# Changing a minibinder against a Salinivibrio N-acetyltransferase domain protein

The target is an N-acetyltransferase domain-containing protein from unclassified Salinivibrio, and the sequence shown may be one domain of it.

Target sequence: METRLTFITPNTPEASAAAVQLRRAYSHLENGQKHFADICKMIANGEAGVYLAHDENTALYIVGETVGTDYHLLAVGGRGLRRGISALIAQAKKAGFKAIVWETAKRGVRRLQAVFDGVTVSQIEQGEGLPPLTMHKLEL

Starting binder sequence: MYEFSPEELRKGREIKERLRPRIEKRVEELLSGPPEELDEIFDKGLKPETADFSREELREMVYLVYDLVKDHPKKEQIMNLVGFYRPKKR

A model of the two together, with the target as the first chain:
């Protein structure tokens, strides 16, 4: 049985359920409350989209945005990471995206780096005194 | 969870009403087609009509389409069209 993907419209009852799960992705981060507020603003303004990947054992909320030919993941929350992201990958391929991309500075997606084969990793320098960020790219 | 100011709500309403005739017509066409045509239309979707929309227009289109289809059996199919924008081809 395939995992279904459902768009979650901002500022609706469905969006409130998504917010509960997505907020937990930020609960242990320094400045997590601010980062979550920033994501909510992006979602309400249409800069990012929220999707629920779901089946009997999966309930994964995914936040992403289009950047050129790539789909950038901003946050994930909930259960069933492997199956949920696999469903997103299938949809992104159908839509014509060239890659799925995420950064370690987007702490809501940290779990992804351990899950998928074929991920290209590069580093982005942040300047003196700061650790480099990693950019993760999955070619589609 | 993000609260728009009264001014933002007014501007959004103005945009939504400007877009309504075109979006209502397109949504009605999508809802009236047979299942096979819906699958083809989802690949083409609302994309041609929204190719030059501003961010604010895309936002208000999403809210408008939701109101039009929220009680329809095909809600998921149609909302996925507005939520999965295609990559820029340049």
């Amino acid at each position: 049985m395939e995992t279904r993907l459902t768009f979650i419209t901002p500022n609706t009852p469905e969006a409130s359920a998504a917010a509960v799960q997505l907020r937990r992705a930020y609960s242990h981060l320094e400045n997590g409350q601010k980062h979550f507020a920033d994501i909510c603003k992006m979602i309400a303004n249409g800069e990012a989209g929220v999707y629920l990947a779901h089946d009997e054992n999966t309930a994964l909320y995914i936040v992403g945005e289009t950047v050129g030919t790539d789909y950038h993941l901003l946050a994930v929350g909930g259960r069933g990471l492997r199956r949920g992201i696999s469903a997103l990958i299938a949809q992104a391929k159908k839509a014509g995206f060239k890659a799925i991309v995420w950064e370690t500075a987007k702490r809501g997606v940290r779990r992804l780096q351990a899950v998928f084969d074929g991920v290209t990793v590069s580093q982005i320098e942040q300047g003196e005194g700061l650790p480099p960020l990693t950019m993760h790219k999955l070619e589609l | 969870m993000y609260e728009f100011s009264p001014e933002e709500l007014r501007k959004g309403r103005e945009i939504k009403e400007r877009l309504r005739p075109r979006i209502e017509k397109r949504v009605e066409e999508l809802l009236s087609g047979p299942p096979e045509e819906l699958d083809e239309i989802f690949d083409k979707g609302l994309k041609p009509e929204t190719a030059d929309f501003s961010r604010e227009e895309l936002r208000e289109m999403v809210y408008l389409v939701y109101d039009l289809v929220k009680d329809h059996p095909k809600k998921e199919q149609i909302m996925n069209l507005v939520g999965f924008y295609r990559p820029k081809k340049r």

The structures described here are models, and the effects on binding are computed estimates that no experiment has yet tested.

## Tyr63 to Ser with Gly83 to Leu

The first mutant carried two changes in the binder. Tyr63, on helix 3, packed against the target's Thr9 and Pro10, and its side chain hydrogen-bonded to the backbone of Ala44. Gly83, on helix 4, made a backbone hydrogen bond to the target's Tyr51. Serine is small and polar; leucine adds a greasy side chain where there was none.

Predicted binding was far weaker, so the parent sequence stayed as it was. Neither new residue could be placed reliably in the model. Serine probably cannot replace the surface of a tyrosine, but with both changes made together, the loss cannot be assigned to either one.

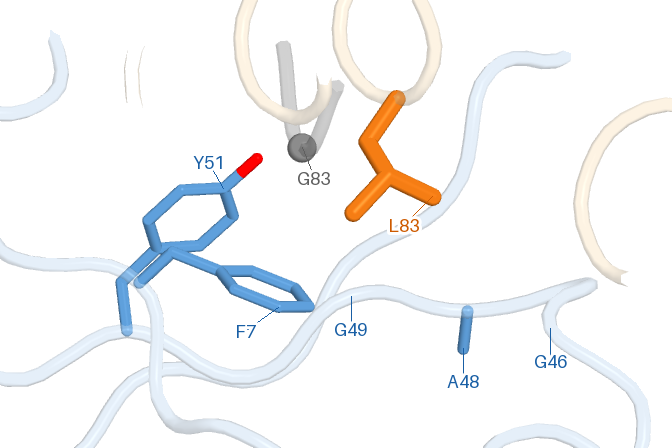
Gly83 to Leu, with the old residue in gray, the new one in orange and target residues Phe7, Gly46, Ala48, Gly49 and Tyr51 in blue. Only one of the repeated predictions is pictured each time, with dashes for its possible hydrogen bonds; the text goes by what most predictions agree on, which may be fewer bonds.

## Arg86 to Gly with Pro87 to Leu

Both changes fell near the end of helix 4. Arg86 made only slight contact with the target's Thr66, Ala95 and Phe97. Pro87 did more, packing against Thr69, Ala95, Gly96 and Phe97.

This mutant was inferior by the score, and the parent sequence was kept. The binder settled differently on the target: Leu87 now lay against Ala48 and Gly49, while the backbone hydrogen bonds from Gly83 to Tyr51 and from Lys88 to Gly68 disappeared. Those losses fit the weaker prediction, though the pair does not reveal which change moved the binder.

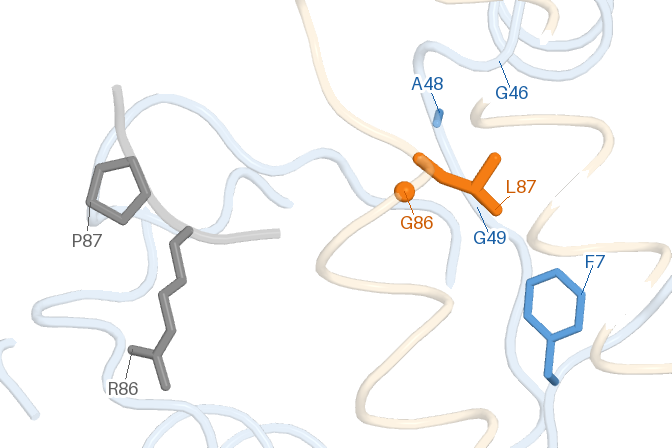
Arg86 to Gly and Pro87 to Leu, with the old binder laid onto the new pose, near target residues Phe7, Gly46, Ala48 and Gly49.

## Phe4 to Leu

Phe4 sits in the binder's N-terminal loop, where its ring packed against the target's Ala44. Leucine is also nonpolar, but smaller and not aromatic.

The change was computed to be unfavorable, and Phe4 was retained. Leu4 still touched Ala44, so the local contact was not lost outright. Elsewhere there were gains, including a hydrogen bond from Tyr63 to Asn11, and losses, including the one from Tyr66 to Glu14. The likeliest local reason is the smaller nonpolar surface that leucine offers.

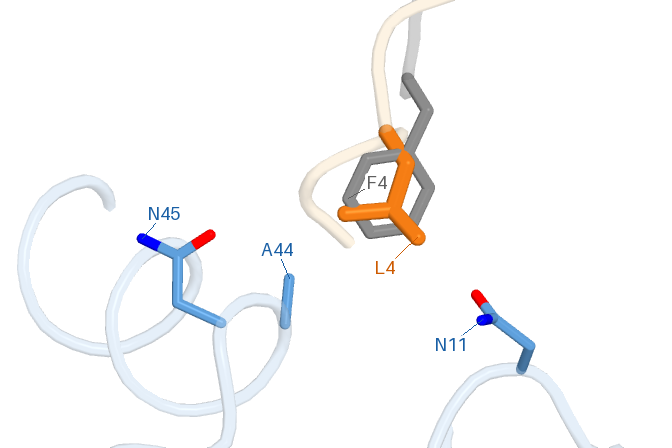
Phe4 to Leu, shown with target residues Asn11, Ala44 and Asn45.

## Phe84 to Tyr

Phe84, on helix 4, packed against the target's Leu5, Tyr51, Leu88 and Gln91. Tyrosine keeps the aromatic ring and adds a hydroxyl group.

Predicted binding was stronger, and Tyr84 was carried forward into the parent sequence. The new side chain hydrogen-bonded to the backbone of Leu5 and still packed against Leu5, Tyr51 and Gln91, although contact with Leu88 dropped away. The inference is that tyrosine suits this mixed surface because it adds a polar interaction while keeping most of the aromatic packing.

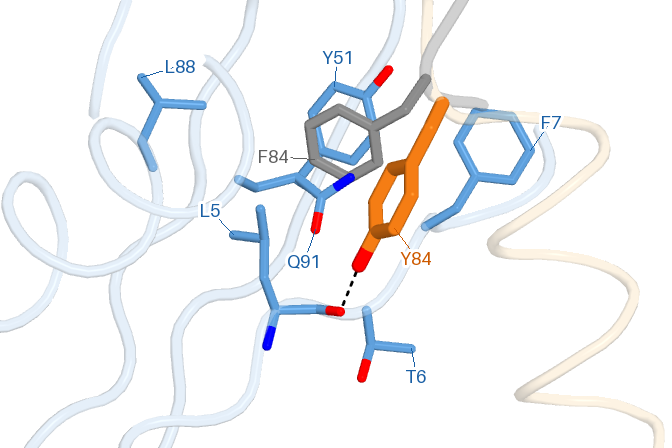
Phe84 to Tyr, shown with target residues Leu5, Thr6, Phe7, Tyr51, Leu88 and Gln91.

## Tyr2 to Lys

Tyr2 lies in the N-terminal loop. In the new parent sequence its backbone hydrogen-bonded to the target's Asn11, and its ring packed against Lys41 and Ala44. Lysine exchanges the ring for a flexible, positively charged chain.

The change was predicted to be strongly deleterious and was dropped. Lys2 held no lasting contact with the target, and Tyr63 lost its hydrogen bond to the backbone of Ala44. A positive charge close to the target's own Lys41 is a plausible source of trouble, along with the missing aromatic surface.

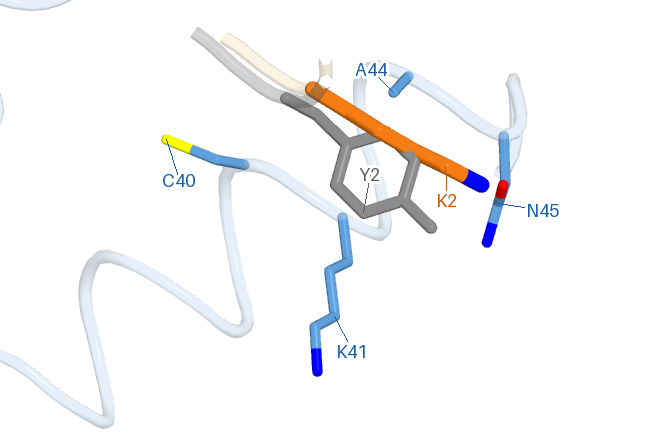
Tyr2 to Lys, shown with target residues Cys40, Lys41, Ala44 and Asn45.

## Phe4 to Ile

Position 4 was revisited, again from a phenylalanine packed against the target's Ala44. Isoleucine is nonpolar but, like leucine, lacks the ring.

Computed binding went down by a large margin, and Phe4 stayed. Ile4 no longer reached Ala44 and only grazed Asn11. Tyr2 lost its backbone hydrogen bond to Asn11, and Tyr63 lost its bond to the backbone of Ala44. Taken with the leucine mutant, this suggests that being nonpolar is not enough here, and that the larger aromatic surface matters.

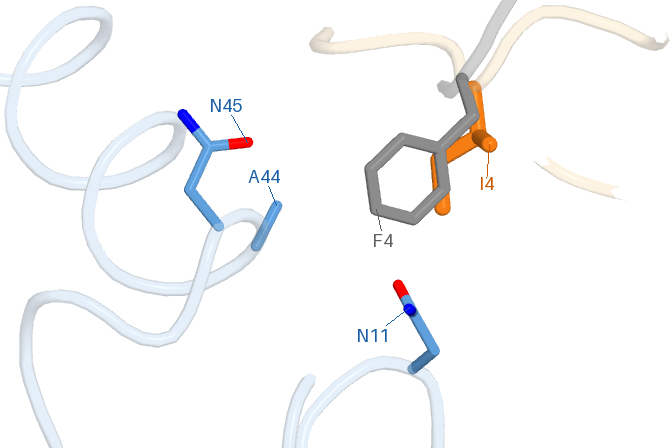
Phe4 to Ile, shown with target residues Asn11, Ala44 and Asn45.

## Met79 to Tyr with Arg86 to Lys

Two helix 4 residues changed together. Met79 packed against the target's Phe7, while Arg86 had only marginal contact with Thr66 and Phe97. The first change puts a bulkier, partly polar ring in place of a flexible nonpolar chain; the second preserves positive charge.

The mutant was far inferior by the score, leaving the parent sequence unchanged. Neither replacement had a dependable position in the model, so there are no new contacts to interpret. The bulk of Tyr79 may be the problem, since Met79 had the more substantial contact, but the pair does not isolate it.

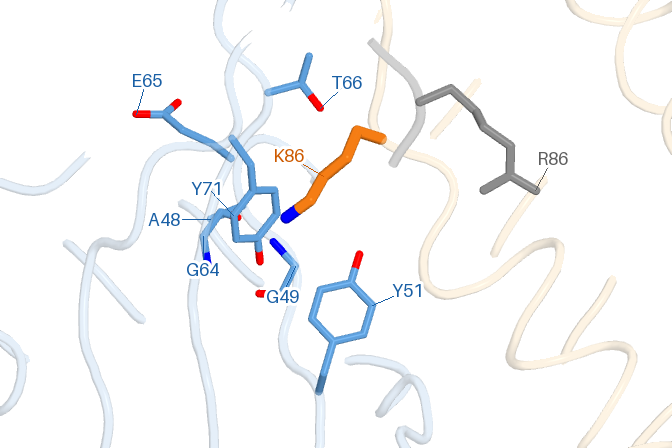
Arg86 to Lys, with the mutant laid onto the earlier design's pose, near target residues Ala48, Gly49, Tyr51, Gly64, Glu65, Thr66 and Tyr71.

## Tyr2 to Ser

Here Tyr2, with its backbone bond to the target's Asn11 and its packing against Lys41 and Ala44, gave way to a small polar residue.

Predicted binding was again much weaker, and Tyr2 was kept. Ser2 made only faint contact with Asn11. Met1 moved against Cys40, and Tyr63 bonded to Asn11 instead of the backbone of Ala44. Serine carries no charge to clash with Lys41, so the shared weakness of the serine and lysine mutants is more likely the loss of aromatic surface.

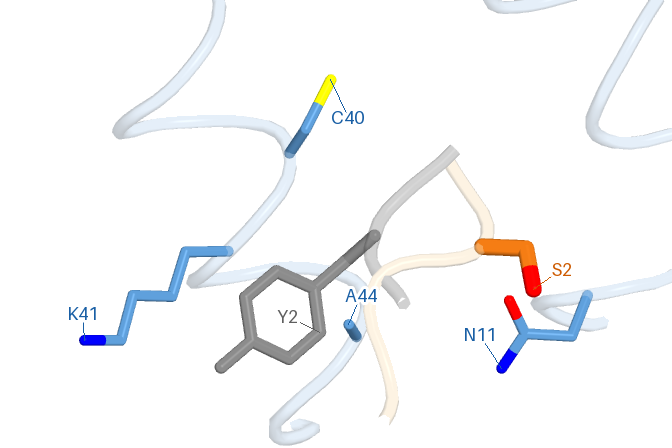
Tyr2 to Ser, shown with target residues Asn11, Cys40, Lys41 and Ala44.

## Gly83 to Trp

Gly83 made its backbone hydrogen bond to the target's Tyr51 without any side chain. Tryptophan is the largest replacement possible.

This change was computed to be highly unfavorable, and the glycine remained. Trp83 did pack against Phe7 and Tyr51, but the backbone bond to Tyr51 was gone. So were the side-chain bonds of Tyr84 to the backbone of Leu5 and of Tyr85 to the backbones of Gly46 and Ala48. The new aromatic contact apparently did not repay the disruption caused by so much added bulk.

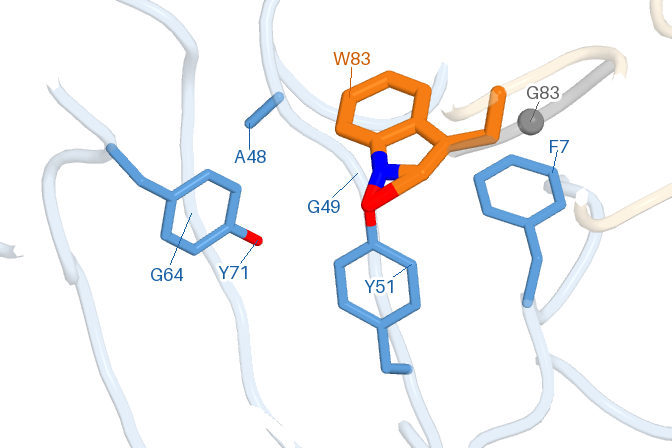
Gly83 to Trp, shown with target residues Phe7, Ala48, Gly49, Tyr51, Gly64 and Tyr71.

## Met1 to Phe

Met1, at the start of the N-terminal loop, packed against the target's Asn11. Phenylalanine offers a rigid ring in place of a flexible chain.

The mutant was inferior by the score, and Met1 stayed. Yet Phe1 gained a broad set of contacts, with Pro10, Ala15, Ala18, Ala19, Leu22, Cys40 and Ile43, plus a backbone hydrogen bond to Asn11. These contacts do not explain the result; they are a reminder that a fuller list of neighbors need not mean stronger predicted binding.

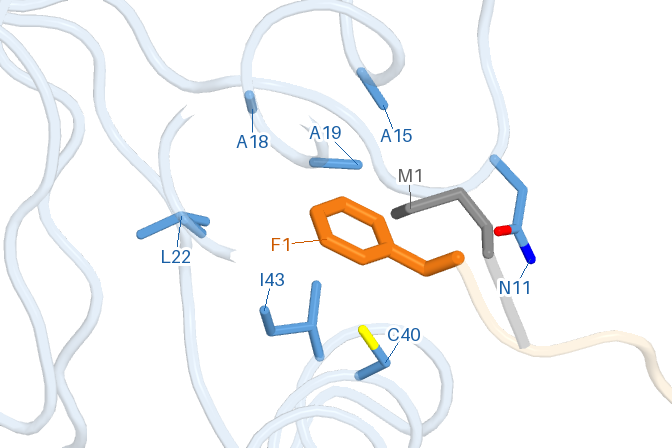
Met1 to Phe, shown with target residues Asn11, Ala15, Ala18, Ala19, Leu22, Cys40 and Ile43.

## Tyr84 to Pro

The tyrosine adopted earlier at position 84 hydrogen-bonded to the backbone of the target's Leu5 and packed against Leu5, Tyr51 and Gln91. Proline has neither ring aromaticity nor a hydroxyl, and it tends to disturb helices.

Computed binding went down, so Tyr84 was retained. Pro84 kept only its contact with Tyr51. Gly83 lost its backbone bond to that same residue, and Tyr85 lost bonds to the backbones of Ala48 and Gly49. The loss of tyrosine's polar and aromatic contacts is the probable cause.

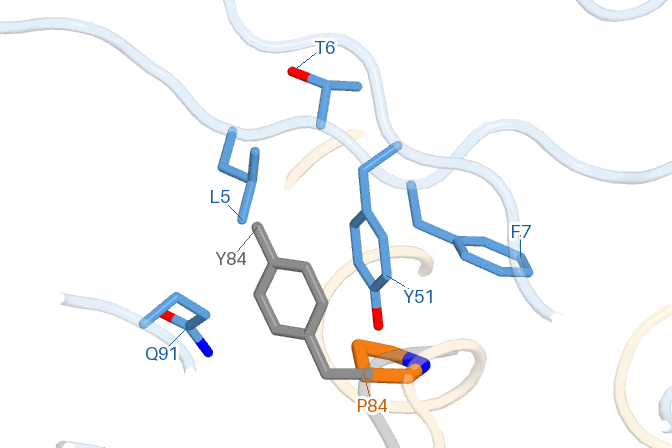
Tyr84 to Pro, shown with target residues Leu5, Thr6, Phe7, Tyr51 and Gln91.

## Tyr2 to Phe

This was the mildest change yet at position 2. Phenylalanine retains the ring that packed against the target's Lys41 and Ala44, and removes only the hydroxyl.

Even so, predicted binding was far weaker, and the parent sequence was unchanged. Phe2 had no reliable placement in the model. The contacts offer no clear explanation: Tyr2's recorded hydrogen bond to Asn11 came from its backbone, not from the hydroxyl that was removed.

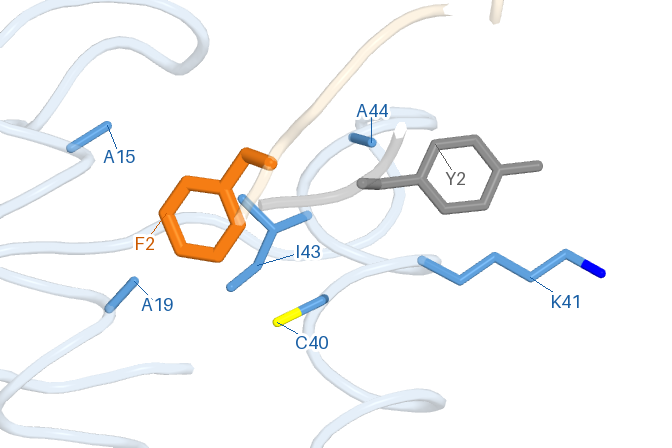
Tyr2 to Phe, shown with target residues Ala15, Ala19, Cys40, Lys41, Ile43 and Ala44.

## Lys75 to Tyr

Lys75, on helix 4, formed a salt bridge with the target's Glu14. Tyrosine can offer a ring and a hydroxyl, but no positive charge.

The change was predicted to be deleterious, and Lys75 was kept. Tyr75 had only slight contact with Thr9 and Glu14, and the neighboring Tyr66 lost its own hydrogen bond to Glu14. The simplest inference is that an acidic target residue is better answered here by a positive charge than by a neutral ring.

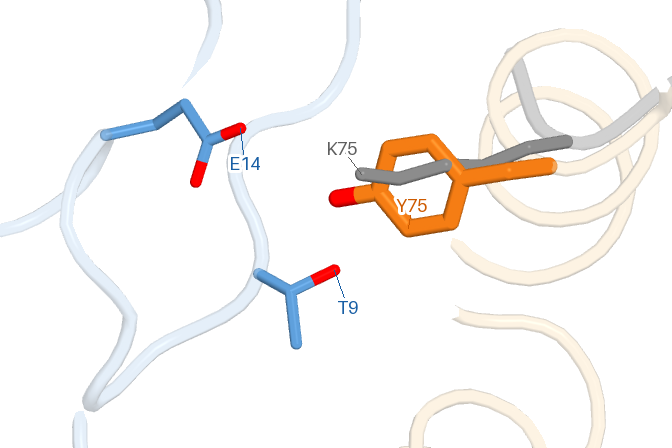
Lys75 to Tyr, shown with target residues Thr9 and Glu14.

## Arg59 to Leu

Arg59, on helix 3, hydrogen-bonded to the target's Asn45 and packed against it. Leucine can pack, but its side chain cannot form hydrogen bonds.

The mutant was far inferior by the score, and Arg59 remained. Leu59 lay against Asn45 and Gly46, so contact itself survived. The hydrogen bond to Asn45 did not, and Tyr2 and Tyr63 also lost their bonds to Asn11 and the Ala44 backbone. A nonpolar side chain is probably a poor partner for the polar Asn45.

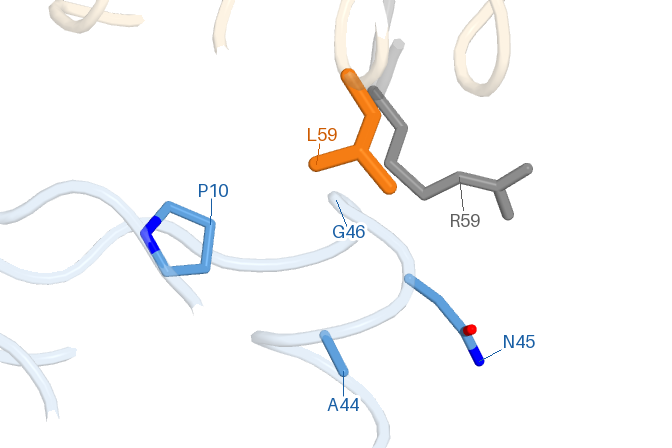
Arg59 to Leu, shown with target residues Pro10, Ala44, Asn45 and Gly46.

## Pro87 to Met

Pro87 packed against the target's Thr69, Ala95, Gly96 and Phe97. Methionine is longer, flexible and nonpolar. This time position 87 changed alone.

The change was computed to be favorable, and Met87 joined Tyr84 in the parent sequence. It packed against Tyr51, Tyr71, Gln91 and Phe97 and added a backbone hydrogen bond to Thr66. Tyr85 gave up its contacts with Gly46 and Ala48, so the gain had a cost. Methionine's long nonpolar chain probably suits the aromatic residues gathered here.

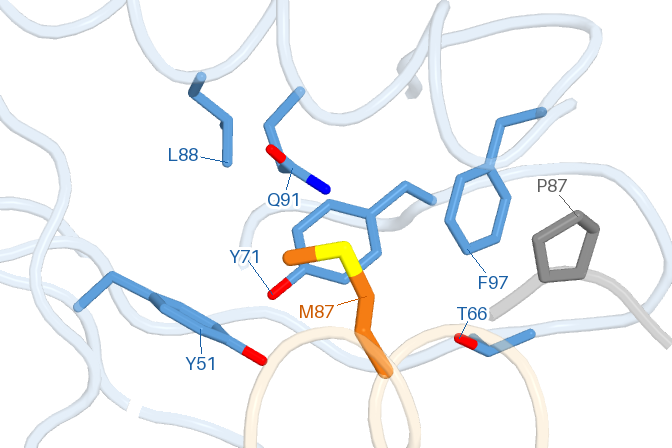
Pro87 to Met, with the old binder laid onto the new pose, near target residues Tyr51, Thr66, Tyr71, Leu88, Gln91 and Phe97.

## Arg59 to Lys with Lys88 to Gly

Arg59 still hydrogen-bonded to and packed against the target's Asn45. Lys88, near the binder's C-terminal end, packed against Phe97. The first change preserves positive charge; the second removes a side chain altogether.

Predicted binding was stronger, and both changes were carried forward. Lys59 kept the hydrogen bond and the packing with Asn45. Gly88 made no lasting contact, but Arg90 now packed against Gly68 and Phe97 and bonded to the backbone of Ala95. Arg55 lost its salt bridge with Glu47. Lysine's retained polarity fits the result, but the two contributions cannot be separated.

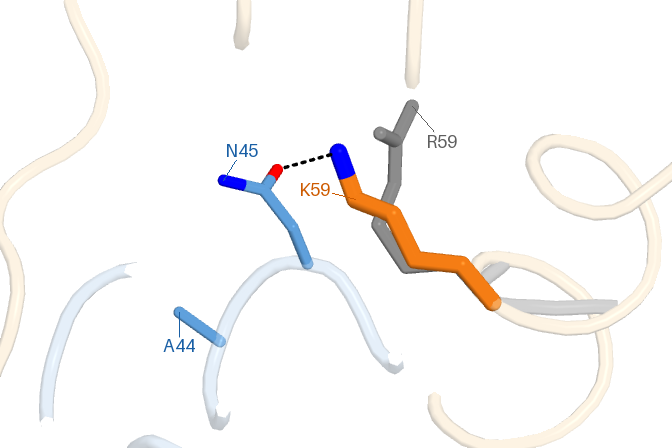
Arg59 to Lys, shown with target residues Ala44 and Asn45.

## Tyr2 to Trp

Tyr2 again held its backbone bond to the target's Asn11 and packed against Lys41 and Ala44. Tryptophan is a larger aromatic residue without a hydroxyl.

The change was predicted to be essentially neutral; with no gain, the parent sequence kept Tyr2. Trp2 preserved all the earlier contacts and added Cys40, while Arg90 lost its packing against Gly68. Because tryptophan was tolerated, the hydroxyl of tyrosine does not seem strictly necessary, which leaves the poor phenylalanine result unexplained.

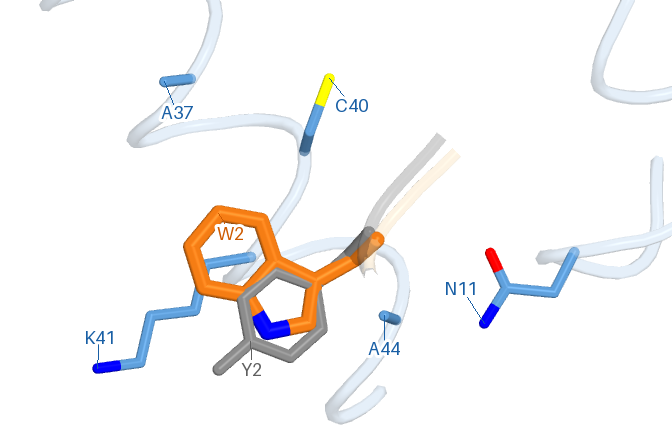
Tyr2 to Trp, shown with target residues Asn11, Ala37, Cys40, Lys41 and Ala44.

## Tyr2 to Lys with Tyr63 to Met

The last mutant joined the earlier lysine change at position 2 to a new one on helix 3. Tyr63 packed against the target's Pro10 and hydrogen-bonded to the backbone of Ala44. Methionine is nonpolar and cannot supply that side-chain hydrogen bond.

Computed binding went down sharply, and neither change was kept. Lys2 just reached Cys40, and Met63 touched Thr9, Pro10 and Asn11 only lightly. Lys59 shifted its hydrogen bond from Asn45 to the backbone of Ala44. Since Tyr2 to Lys was already very unfavorable alone, the share due to Met63 remains unknown.

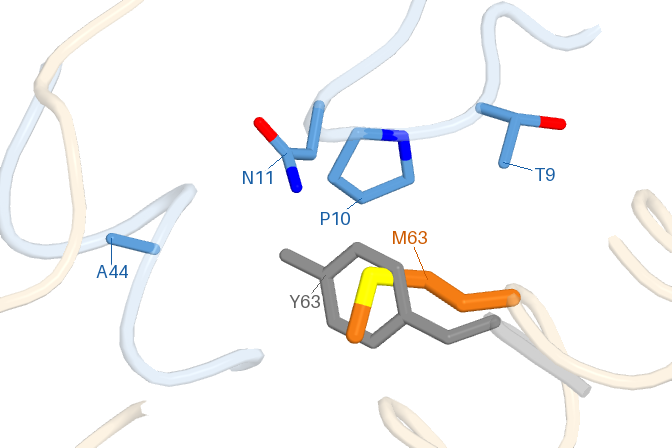
Tyr63 to Met, shown with target residues Thr9, Pro10, Asn11 and Ala44.

## The final design

The best design of the run differs from the start by four changes: Arg59 to Lys, Phe84 to Tyr, Pro87 to Met and Lys88 to Gly. Its predicted binding is far stronger than that of the starting sequence.

Final binder sequence: MYEFSPEELRKGREIKERLRPRIEKRVEELLSGPPEELDEIFDKGLKPETADFSREELKEMVYLVYDLVKDHPKKEQIMNLVGYYRMGKR

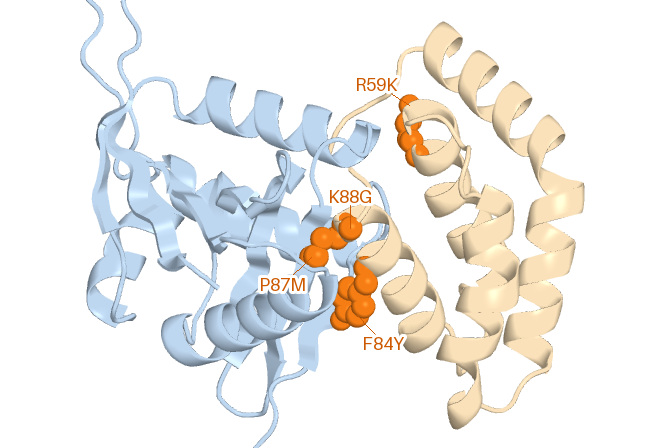
The whole final complex, with the target in pale blue, the binder in pale orange and the side chains that differ from the start as orange spheres.

## What this target wants from a binder

The predictions favor a binder that combines an aromatic N-terminal loop with two helices carrying well-placed polar and nonpolar side chains. In the loop, position 2 favors tyrosine, with tryptophan about equal; lysine, serine and, less explicably, phenylalanine fared much worse. Position 4 favors phenylalanine over leucine or isoleucine against the target's Ala44. At position 1, methionine was preferred to phenylalanine despite the latter's many contacts.

On helix 3, position 59 needs a side chain that can hydrogen-bond to the target's Asn45. Arginine and lysine both did so, while leucine was poor. Tyrosine at 63 appears useful for reaching Pro10 and the Ala44 backbone, but its replacements were only tried alongside other changes.

On helix 4, the predictions favor a positive charge at 75 facing Glu14, and tyrosine at 84, where ring and hydroxyl both find partners around Leu5 and Tyr51. Position 83 is best left as glycine: tryptophan was very unfavorable alone, and leucine failed in a pair. Position 87 favors methionine among Tyr51, Tyr71 and Phe97; leucine did poorly there, but only together with a change at 86. Glycine at 88 is acceptable alongside Lys59, though its own benefit is unproven. Met79 is best kept for now, since its only replacement was tested in a pair.

The things to avoid are bulk at 83, loss of the aromatic residues at 2 and 4, and nonpolar or neutral substitutes where the target presents Asn45 or Glu14. Glu76 and Asn80, which meet Arg4 and the Phe7 backbone in the final model, were never varied, so their importance is still an open question.